The surface this nanobody covers on Clostridium FliW, a flagellar assembly factor, is made mostly of loops. One is rich in glutamate and glycine, and two others join nearby strand residues to present hydrophobic side chains.

Here is the target sequence: MKVTFKKGLPGLDEYKDYEIQEIEGGEEFKLLQCNEKKELGLVIISPFQVEKEYEIKITDEIIKNLSITSPEDVLVYSTVTLNSDPKKITANLRAPILINVHTGLAEQLITENEKYKIKHPIFKG

And here is the starting nanobody: QLQLVESGGGLVQAGGSMRLSCAASRNTLLLNAGWHRQAPGKQRELVAKIPMSHTYYADSVKGRFTISRDNTKNTVYLQMNSLKVEDTAVYYCAALDVDTLQYYWGQGTQVTVSS

Predicted starting complex, target first:
């Protein structure tokens, strides 16, 4: 699936065009591959796979920016930091990526809900 | 290069038990580790899988087989109880290597259940 970050990702502002790719055997994990730089790829996961009660509020600003017409148009992903120690594998639940599946427009936002952490453990010890 | 090595297979009588092991050739984390089996003349089928959130079992083995992981040894196990002749197959371990994001298969171990 092709996705476009009009504002870029924070820290990667010059790169706007990405593609979501399946990882063979990856199951819940997917690759957000930059089309403009082969070496740049981010591992992503649905935050609902990490925290079933995960909540996100889509503001009027986000609806406007992503041209959202219906709630079912929105995919939500969190970036993953991988590690060979499972206790150190984390998802960024504080800054989800929202994608409109019809337009391919995407934006990473910072949620105001302080219970969600940037380094949220994926595997429960 | 990662290799997955299965062990623990062999011959067992129906009603018996057997434990299979799958070990990685280097120290790494195996994600979404699973056991598959292929009986003679049949397609390979997923038997059990241990992803991050919940464990999966095929209906034909549910309640009889248990998949588990020992993170200290980076080893994945399949405990097989109440074995049936229909469980006769080559059993393969497969997993995603966290370091390479590549999916690997073991070479398989034969399990034969005699009546």
């Amino acid at each position: 699936m092709k996705v476009t970050f009009k504002k870029g990702l924070p820290g990667l502002d010059e790169y706007k065009d990405y593609e979501i790719q399946e990882i063979e055997g990856g199951e819940e994990f997917k690759l957000l591959q930059c089309n403009e730089k082969k070496e740049l790829g981010l591992v992503i996961i649905s935050p609902f796979q990490v925290e079933k009660e995960y909540e996100i509020k889509i503001t009027d600003e986000i609806i406007k920016n992503l041209s959202i017409t219906s709630p079912e148009d929105v995919l939500v992903y969190s970036t993953v930091t991988l590690n060979s120690d499972p206790k150190k594998i984390t998802a960024n639940l504080r800054a989800p990526i929202l994608i409109n599946v019809h337009t391919g427009l995407a934006e990473q936002l910072i949620t105001e809900n302080e219970k969600y952490k940037i380094k949220h453990p994926i595997f429960k010890g | 290069q990662l290799q997955l090595v299965e062990s623990g297979g062999g011959l067992v009588q129906a009603g018996g038990s057997m434990r299979l092991s799958c070990a990685a050739s280097r120290n790494t984390l195996l994600l979404n580790a699973g056991w598959h089996r292929q009986a003679p003349g049949k397609q390979r089928e997923l038997v059990a899988k241990i992803p991050m959130s919940h464990t999966y079992y095929a209906d034909s083995v549910k309640g009889r087989f248990t998949i588990s992981r020992d993170n200290t040894k980076n080893t994945v196990y399949l405990q097989m109880n109440s074995l049936k002749v229909e469980d006769t197959a080559v059993y393969y371990c497969a997993a995603l290597d966290v370091d390479t994001l590549q999916y690997y298969w073991g070479q398989g171990t034969q399990v034969t259940v005699s009546s």

All the structures, and every call on whether a swap helps, hurts or makes no difference, are computed rather than measured. Numbering runs sequentially along each chain, with no antibody scheme. Each variant is built on and compared with the best design so far, which I call the reference.

The first variant is N32W+L96Y+Y103F. In the binder's CDR1, N32 hydrogen bonds to the backbone of target G25 and G26 and touches E27. In CDR3, L96 rests on target I23 and G25, and Y103 on E24 and G25. Adding these swaps should make binding much weaker. No reliable bound pose emerges. Two bulkier side chains may crowd the glycine-rich loop, but the three effects can't be separated.

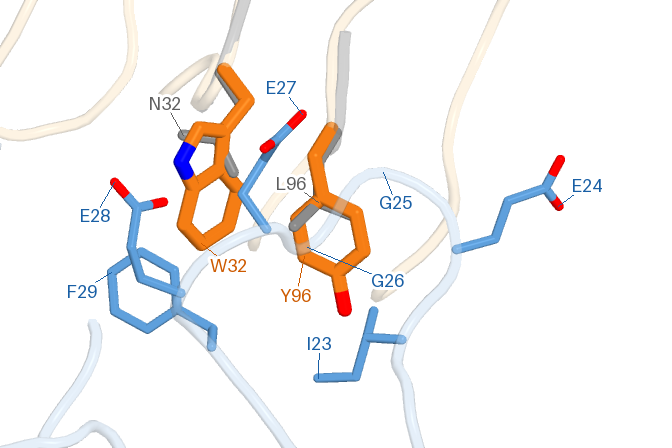
N32W and L96Y are laid onto the reference pose beside target I23 to F29, with old side chains gray, new ones orange and target residues blue. The close-ups each come from a single predicted structure, whose polar contacts are dashed; the text counts only contacts that most of the models share.

Y103V changes only the binder tyrosine lying against target E24 and G25. The model suggests that this leaves affinity far lower than before, and it cannot place the binder with confidence. Glycine leaves the backbone exposed for a flat ring to lie on, and a short, branched valine probably can't cover it.

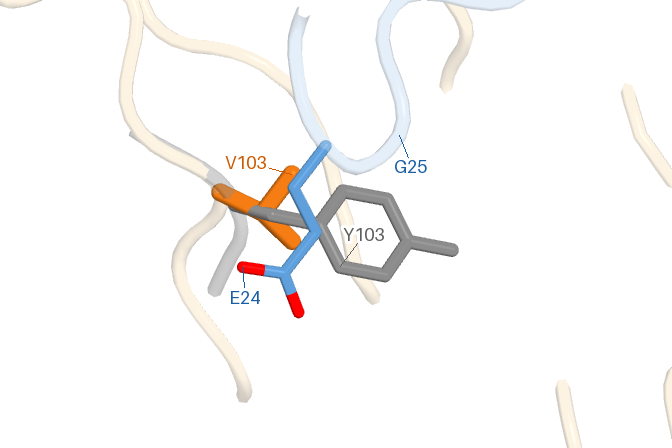
Y103V is shown with target E24 and G25.

L31H replaces a CDR1 leucine that touches target F123. Against the reference, it is predicted to make a much poorer binder. There is no dependable pose to inspect, but a polar imidazole is plausibly a bad trade for leucine in a greasy spot.

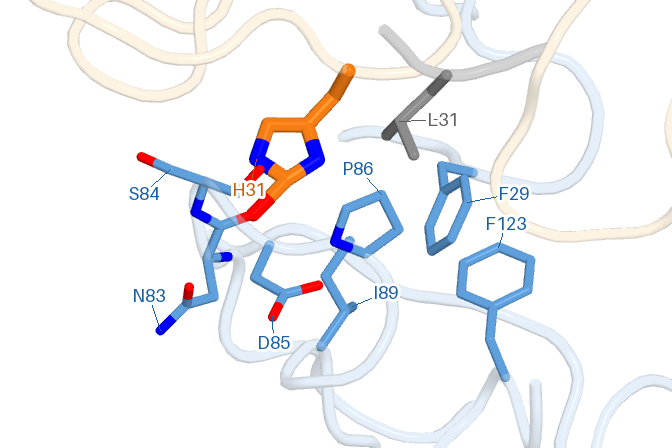
L31H is shown among target F29, N83 to P86, I89 and F123.

L29F alters another CDR1 leucine, this one sitting on target S84 and P86. The variant is thought to be far better able to bind. Binder F29 keeps both contacts and also reaches target I89 and F123, while framework N71 now meets target P86. Fuller hydrophobic packing may explain the gain in this setting, though that needn't mean only a ring will do. L29F becomes the reference.

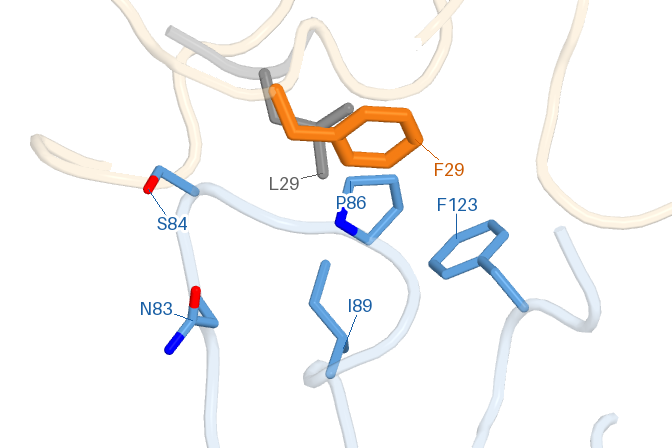
L29F is shown with target N83, S84, P86, I89 and F123.

Next is T28Q+K49Y+P51R. Binder T28 grazes target S84, and in CDR2, K49 forms a salt bridge with target E27 while P51 brushes E27 and E28. The predicted strength of binding shrinks sharply, and no convincing complex forms. Losing the charge pair is an obvious suspect, though either of the other swaps could contribute.

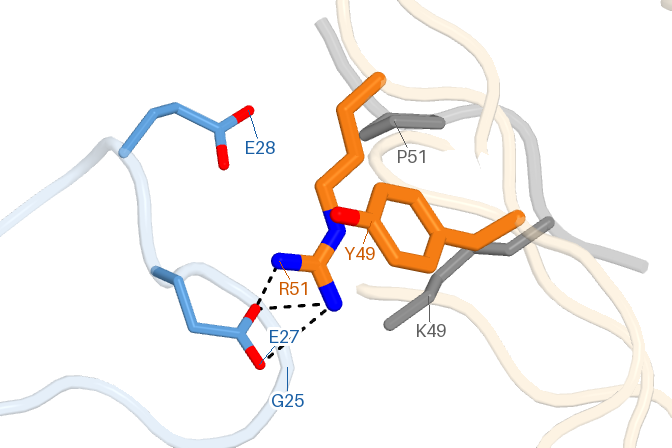
P51R and K49Y are shown near target G25, E27 and E28.

In N27Y+D99G+L101R, binder N27 and D99 start with only glancing contact to target S84, whereas L101 lies against target V43 and L82. What happens to modelled binding is that it goes down a long way. The pose is uncertain. My guess is that a charged arginine sits badly on those hydrophobic residues, and glycine may also loosen CDR3.

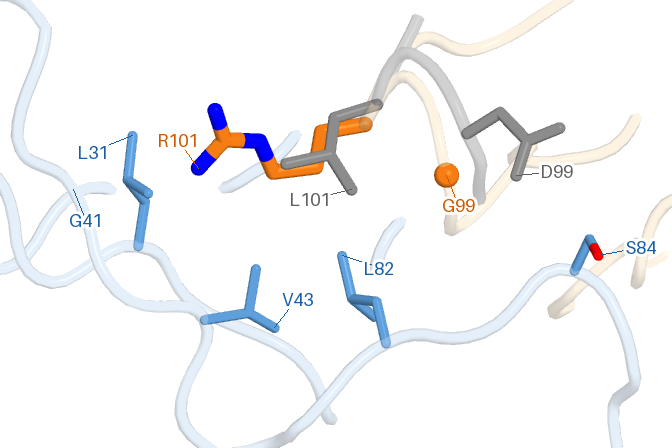
L101R and D99G are shown with target L31, G41, V43, L82 and S84.

N32R is a single swap of the asparagine that hydrogen bonds to the backbone of target G25 and G26. Adding it should make binding far weaker, and the binder finds no settled position. Arginine might look attractive beside target E27, but the site seems to lie too close to the loop for such a long side chain.

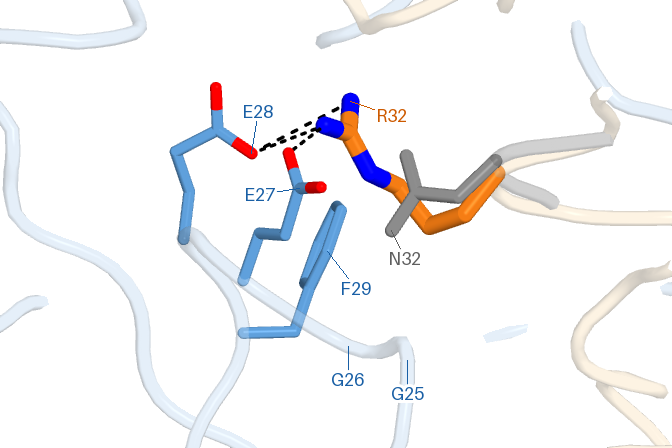
N32R is shown against target G25 to F29.

N32T puts threonine in place of that same asparagine, with its backbone bonds and its contact with target E27. The model suggests that affinity stays about where it was. T32 hydrogen bonds to the target's G25 backbone and leans on G26 and E27. Binder L31 picks up target L82, binder P51 settles against target E27 and E28, and binder N71 leaves target P86. A small polar residue apparently can do the asparagine's job. The reference keeps N32.

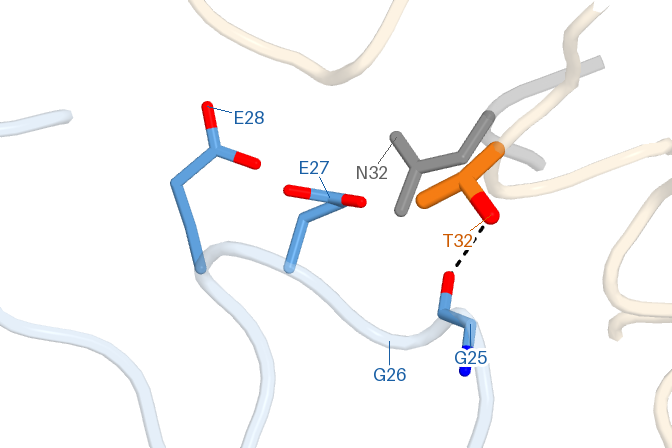
N32T is shown against target G25 to E28.

F29H+N32K+L96M involves the binder's ring on target S84, P86, I89 and F123, its asparagine on the glycine pair, and its leucine on target I23 and G25. Against the reference, the result is predicted to be a far poorer binder, with no trustworthy pose. Lysine at 32 may share arginine's length problem, but none of these swaps is tested alone.

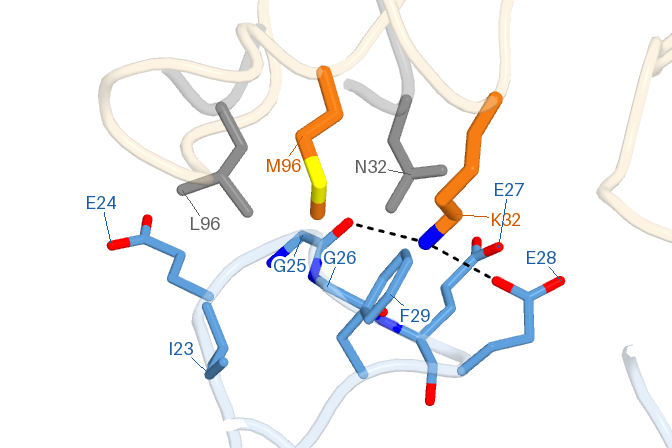
N32K and L96M are shown along target I23 to F29.

L31Y+K49E+L96H touches all three CDRs. In the reference, binder L31 contacts target F29 and F123, K49 pairs with target E27, and L96 meets target I23 and G25. This variant is thought to be much less able to bind. Its placement is unresolved. Glutamate at 49 would be expected to repel target E27, and the two leucines give way to more polar rings, so there are several possible causes.

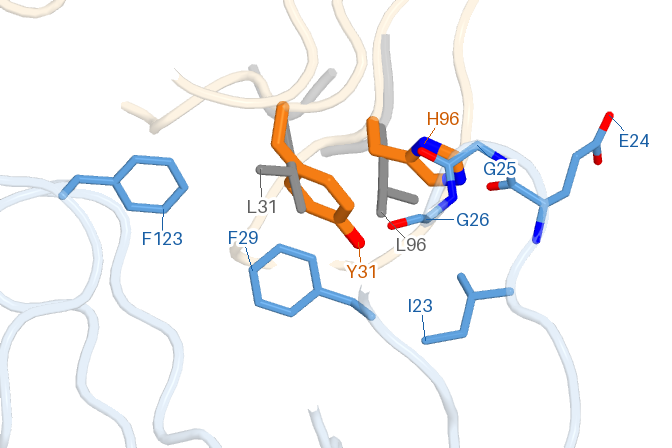
L31Y and L96H are laid onto the reference pose near target I23 to G26, F29 and F123.

Now take K49Y alone, replacing the lysine that pairs with target E27. The computed strength of binding shrinks greatly, leaving no well-defined complex. Tyrosine can't supply the positive charge, which points to the salt bridge as important. This swap would also be enough to account for the T28Q+K49Y+P51R result, although that doesn't clear its companions.

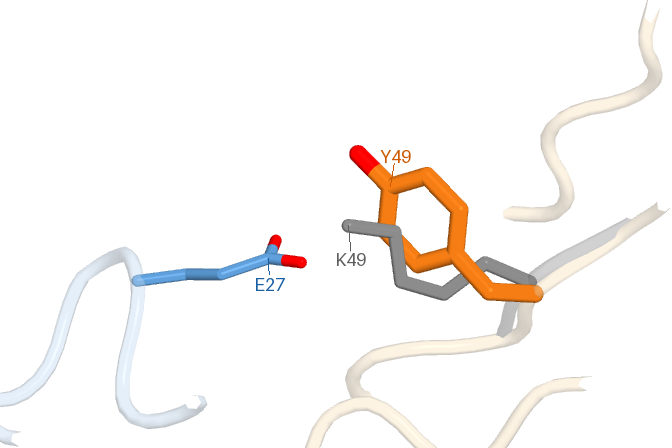
K49Y is laid onto the reference pose beside target E27.

L96E puts an acid where the binder's leucine touches target I23 and G25. Predicted binding goes down steeply, and the binder can't be positioned reliably. A carboxylate is probably unwelcome both against isoleucine and beside a loop already full of glutamates.

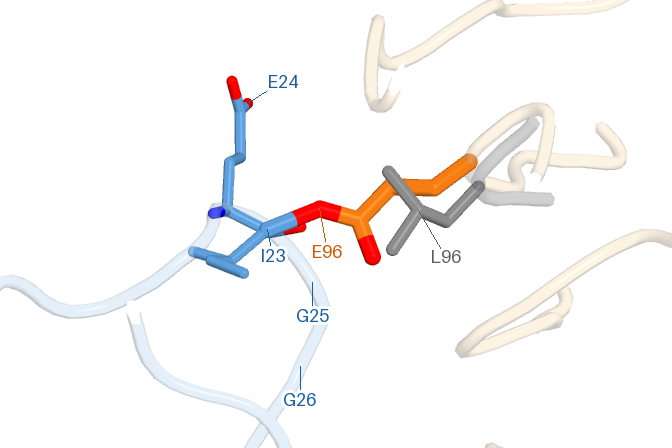
L96E is shown with target I23 to G26.

T28Y enlarges a CDR1 residue that only skims target S84. Adding it should make binding weaker. Y28 does rest on S84, binder V98 gains target N83 and S84, and binder P51 gains target E27. However, binder M52 loses target F29 and binder L96 loses target G25. One reading is that fitting a ring at the edge shifts the binder off more valuable contacts.

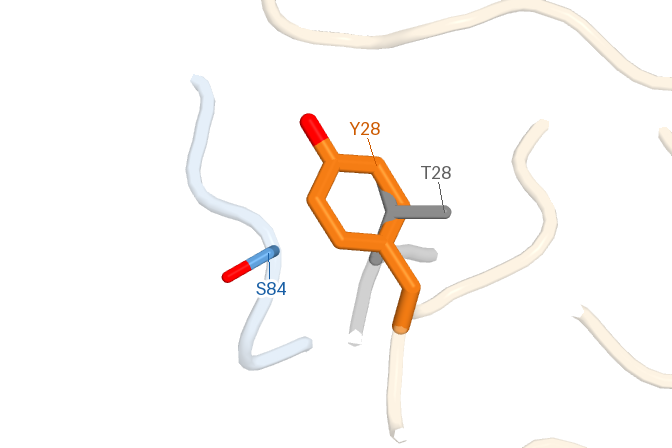
T28Y is shown next to target S84.

P51G removes the CDR2 proline that lightly touches target E27 and E28. The model suggests that this leaves affinity higher than before. G51 makes no consistent contact with the target, so contacts don't explain the result; a freer backbone may help CDR2 settle. The reference is now L29F+P51G.

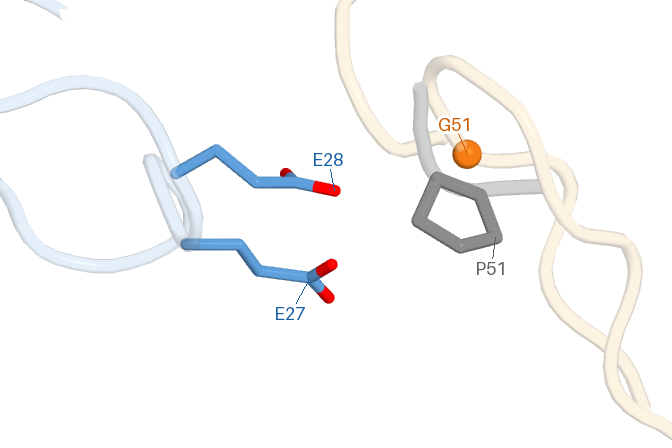
P51G is shown near target E27 and E28.

N32S+S53I+T100D changes the asparagine bonded to target G25 and G26, plus two binder residues with no lasting target contact. Against the reference, it is predicted to give a better binder. S32 keeps the bond to the G25 backbone. I53 lies against target E28, Q49 and I122 and bonds to E28 through its own backbone, while D100 stays out of steady contact.

Elsewhere, binder K49 packs against target G25 in place of E27 and bonds to the G25 backbone, keeping its salt bridge. Binder L31 trades target F123 for L82, and binder M52 loses target I45. The new packing at 53 is a tempting explanation, but the credit belongs to the set, and all three swaps join the reference.

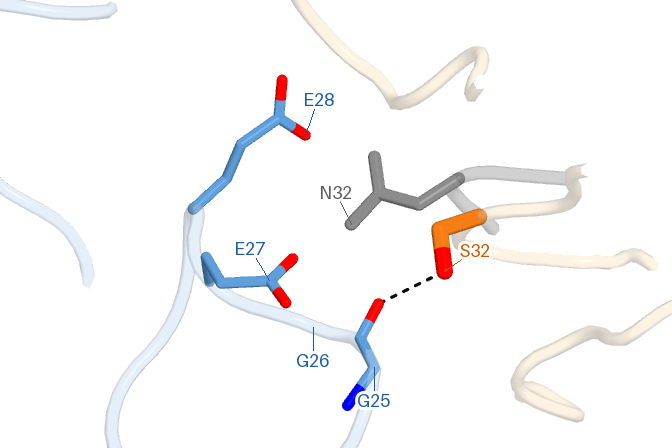
N32S is shown against target G25 to E28.

L31N+V98H+Y103P replaces the binder leucine now on target F29 and L82, the valine on target L82, N83 and S84, and the tyrosine on target E24 and G25. The variant is thought to be far less able to bind, and it yields no credible pose. Making two hydrophobic contacts more polar while removing the ring at 103 could undermine several parts of the interface at once.

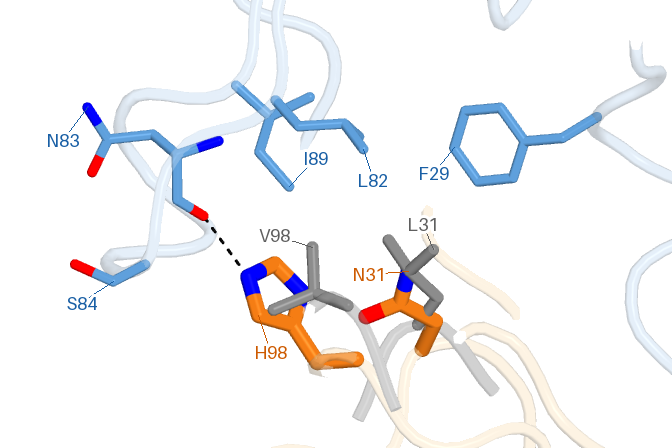
V98H and L31N are shown with target F29, L82 to S84 and I89.

F29V trims the binder ring that contacts target S84, P86, I89 and F123. The predicted strength of binding persists at about the same level. V29 touches target S84, D85 and P86 but no longer reaches I89 or F123. Binder M52 gains target P86 and a backbone-to-backbone hydrogen bond with target K124, and binder I53 trades target I122 for K124. In CDR3, V98 loses target N83 and L101 loses target L82. The new CDR2 contacts may compensate, so the ring appears dispensable in this background. The reference keeps its phenylalanine.

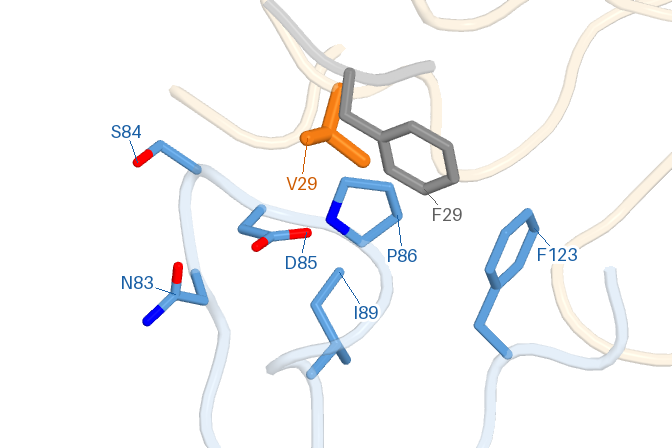
F29V is shown with target N83 to P86, I89 and F123.

The best design overall is L29F+N32S+P51G+S53I+T100D. It is predicted to bind far better than the start, and its interface is modelled with confidence.

Its sequence is: QLQLVESGGGLVQAGGSMRLSCAASRNTFLLSAGWHRQAPGKQRELVAKIGMIHTYYADSVKGRFTISRDNTKNTVYLQMNSLKVEDTAVYYCAALDVDDLQYYWGQGTQVTVSS

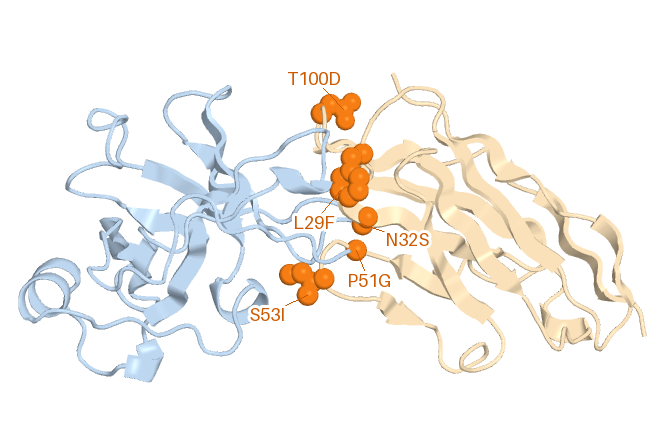
The whole final complex is shown with the target pale blue, the binder pale orange and the side chains that differ from the start as orange spheres.

So what does FliW want from a binder? Along its acidic, glycine-rich loop, the predictions favor a small hydrogen-bonding residue at binder position 32 (asparagine, threonine or serine), lysine at 49 to pair with target E27, leucine at 96 on target I23, and tyrosine at 103 across target E24 and G25.

On the hydrophobic side, they favor leucine at binder 31 and a nonpolar residue at 29, where phenylalanine beats leucine in the starting background and valine roughly matches phenylalanine in the final one. Binder M52 sits among target F29, I89, I122 and F123, and binder V98 and L101 cover target L82, though none of the three is tested alone. In CDR2, glycine is preferred to proline at 51, and I53 and H54 engage target E28 and Q49, with their individual worth unknown.

The predictions argue against long or bulky side chains at binder 32, losing the positive charge at 49, an acid at 96, a polar residue at 31, shrinking the ring at 103, and tyrosine at the edge position 28.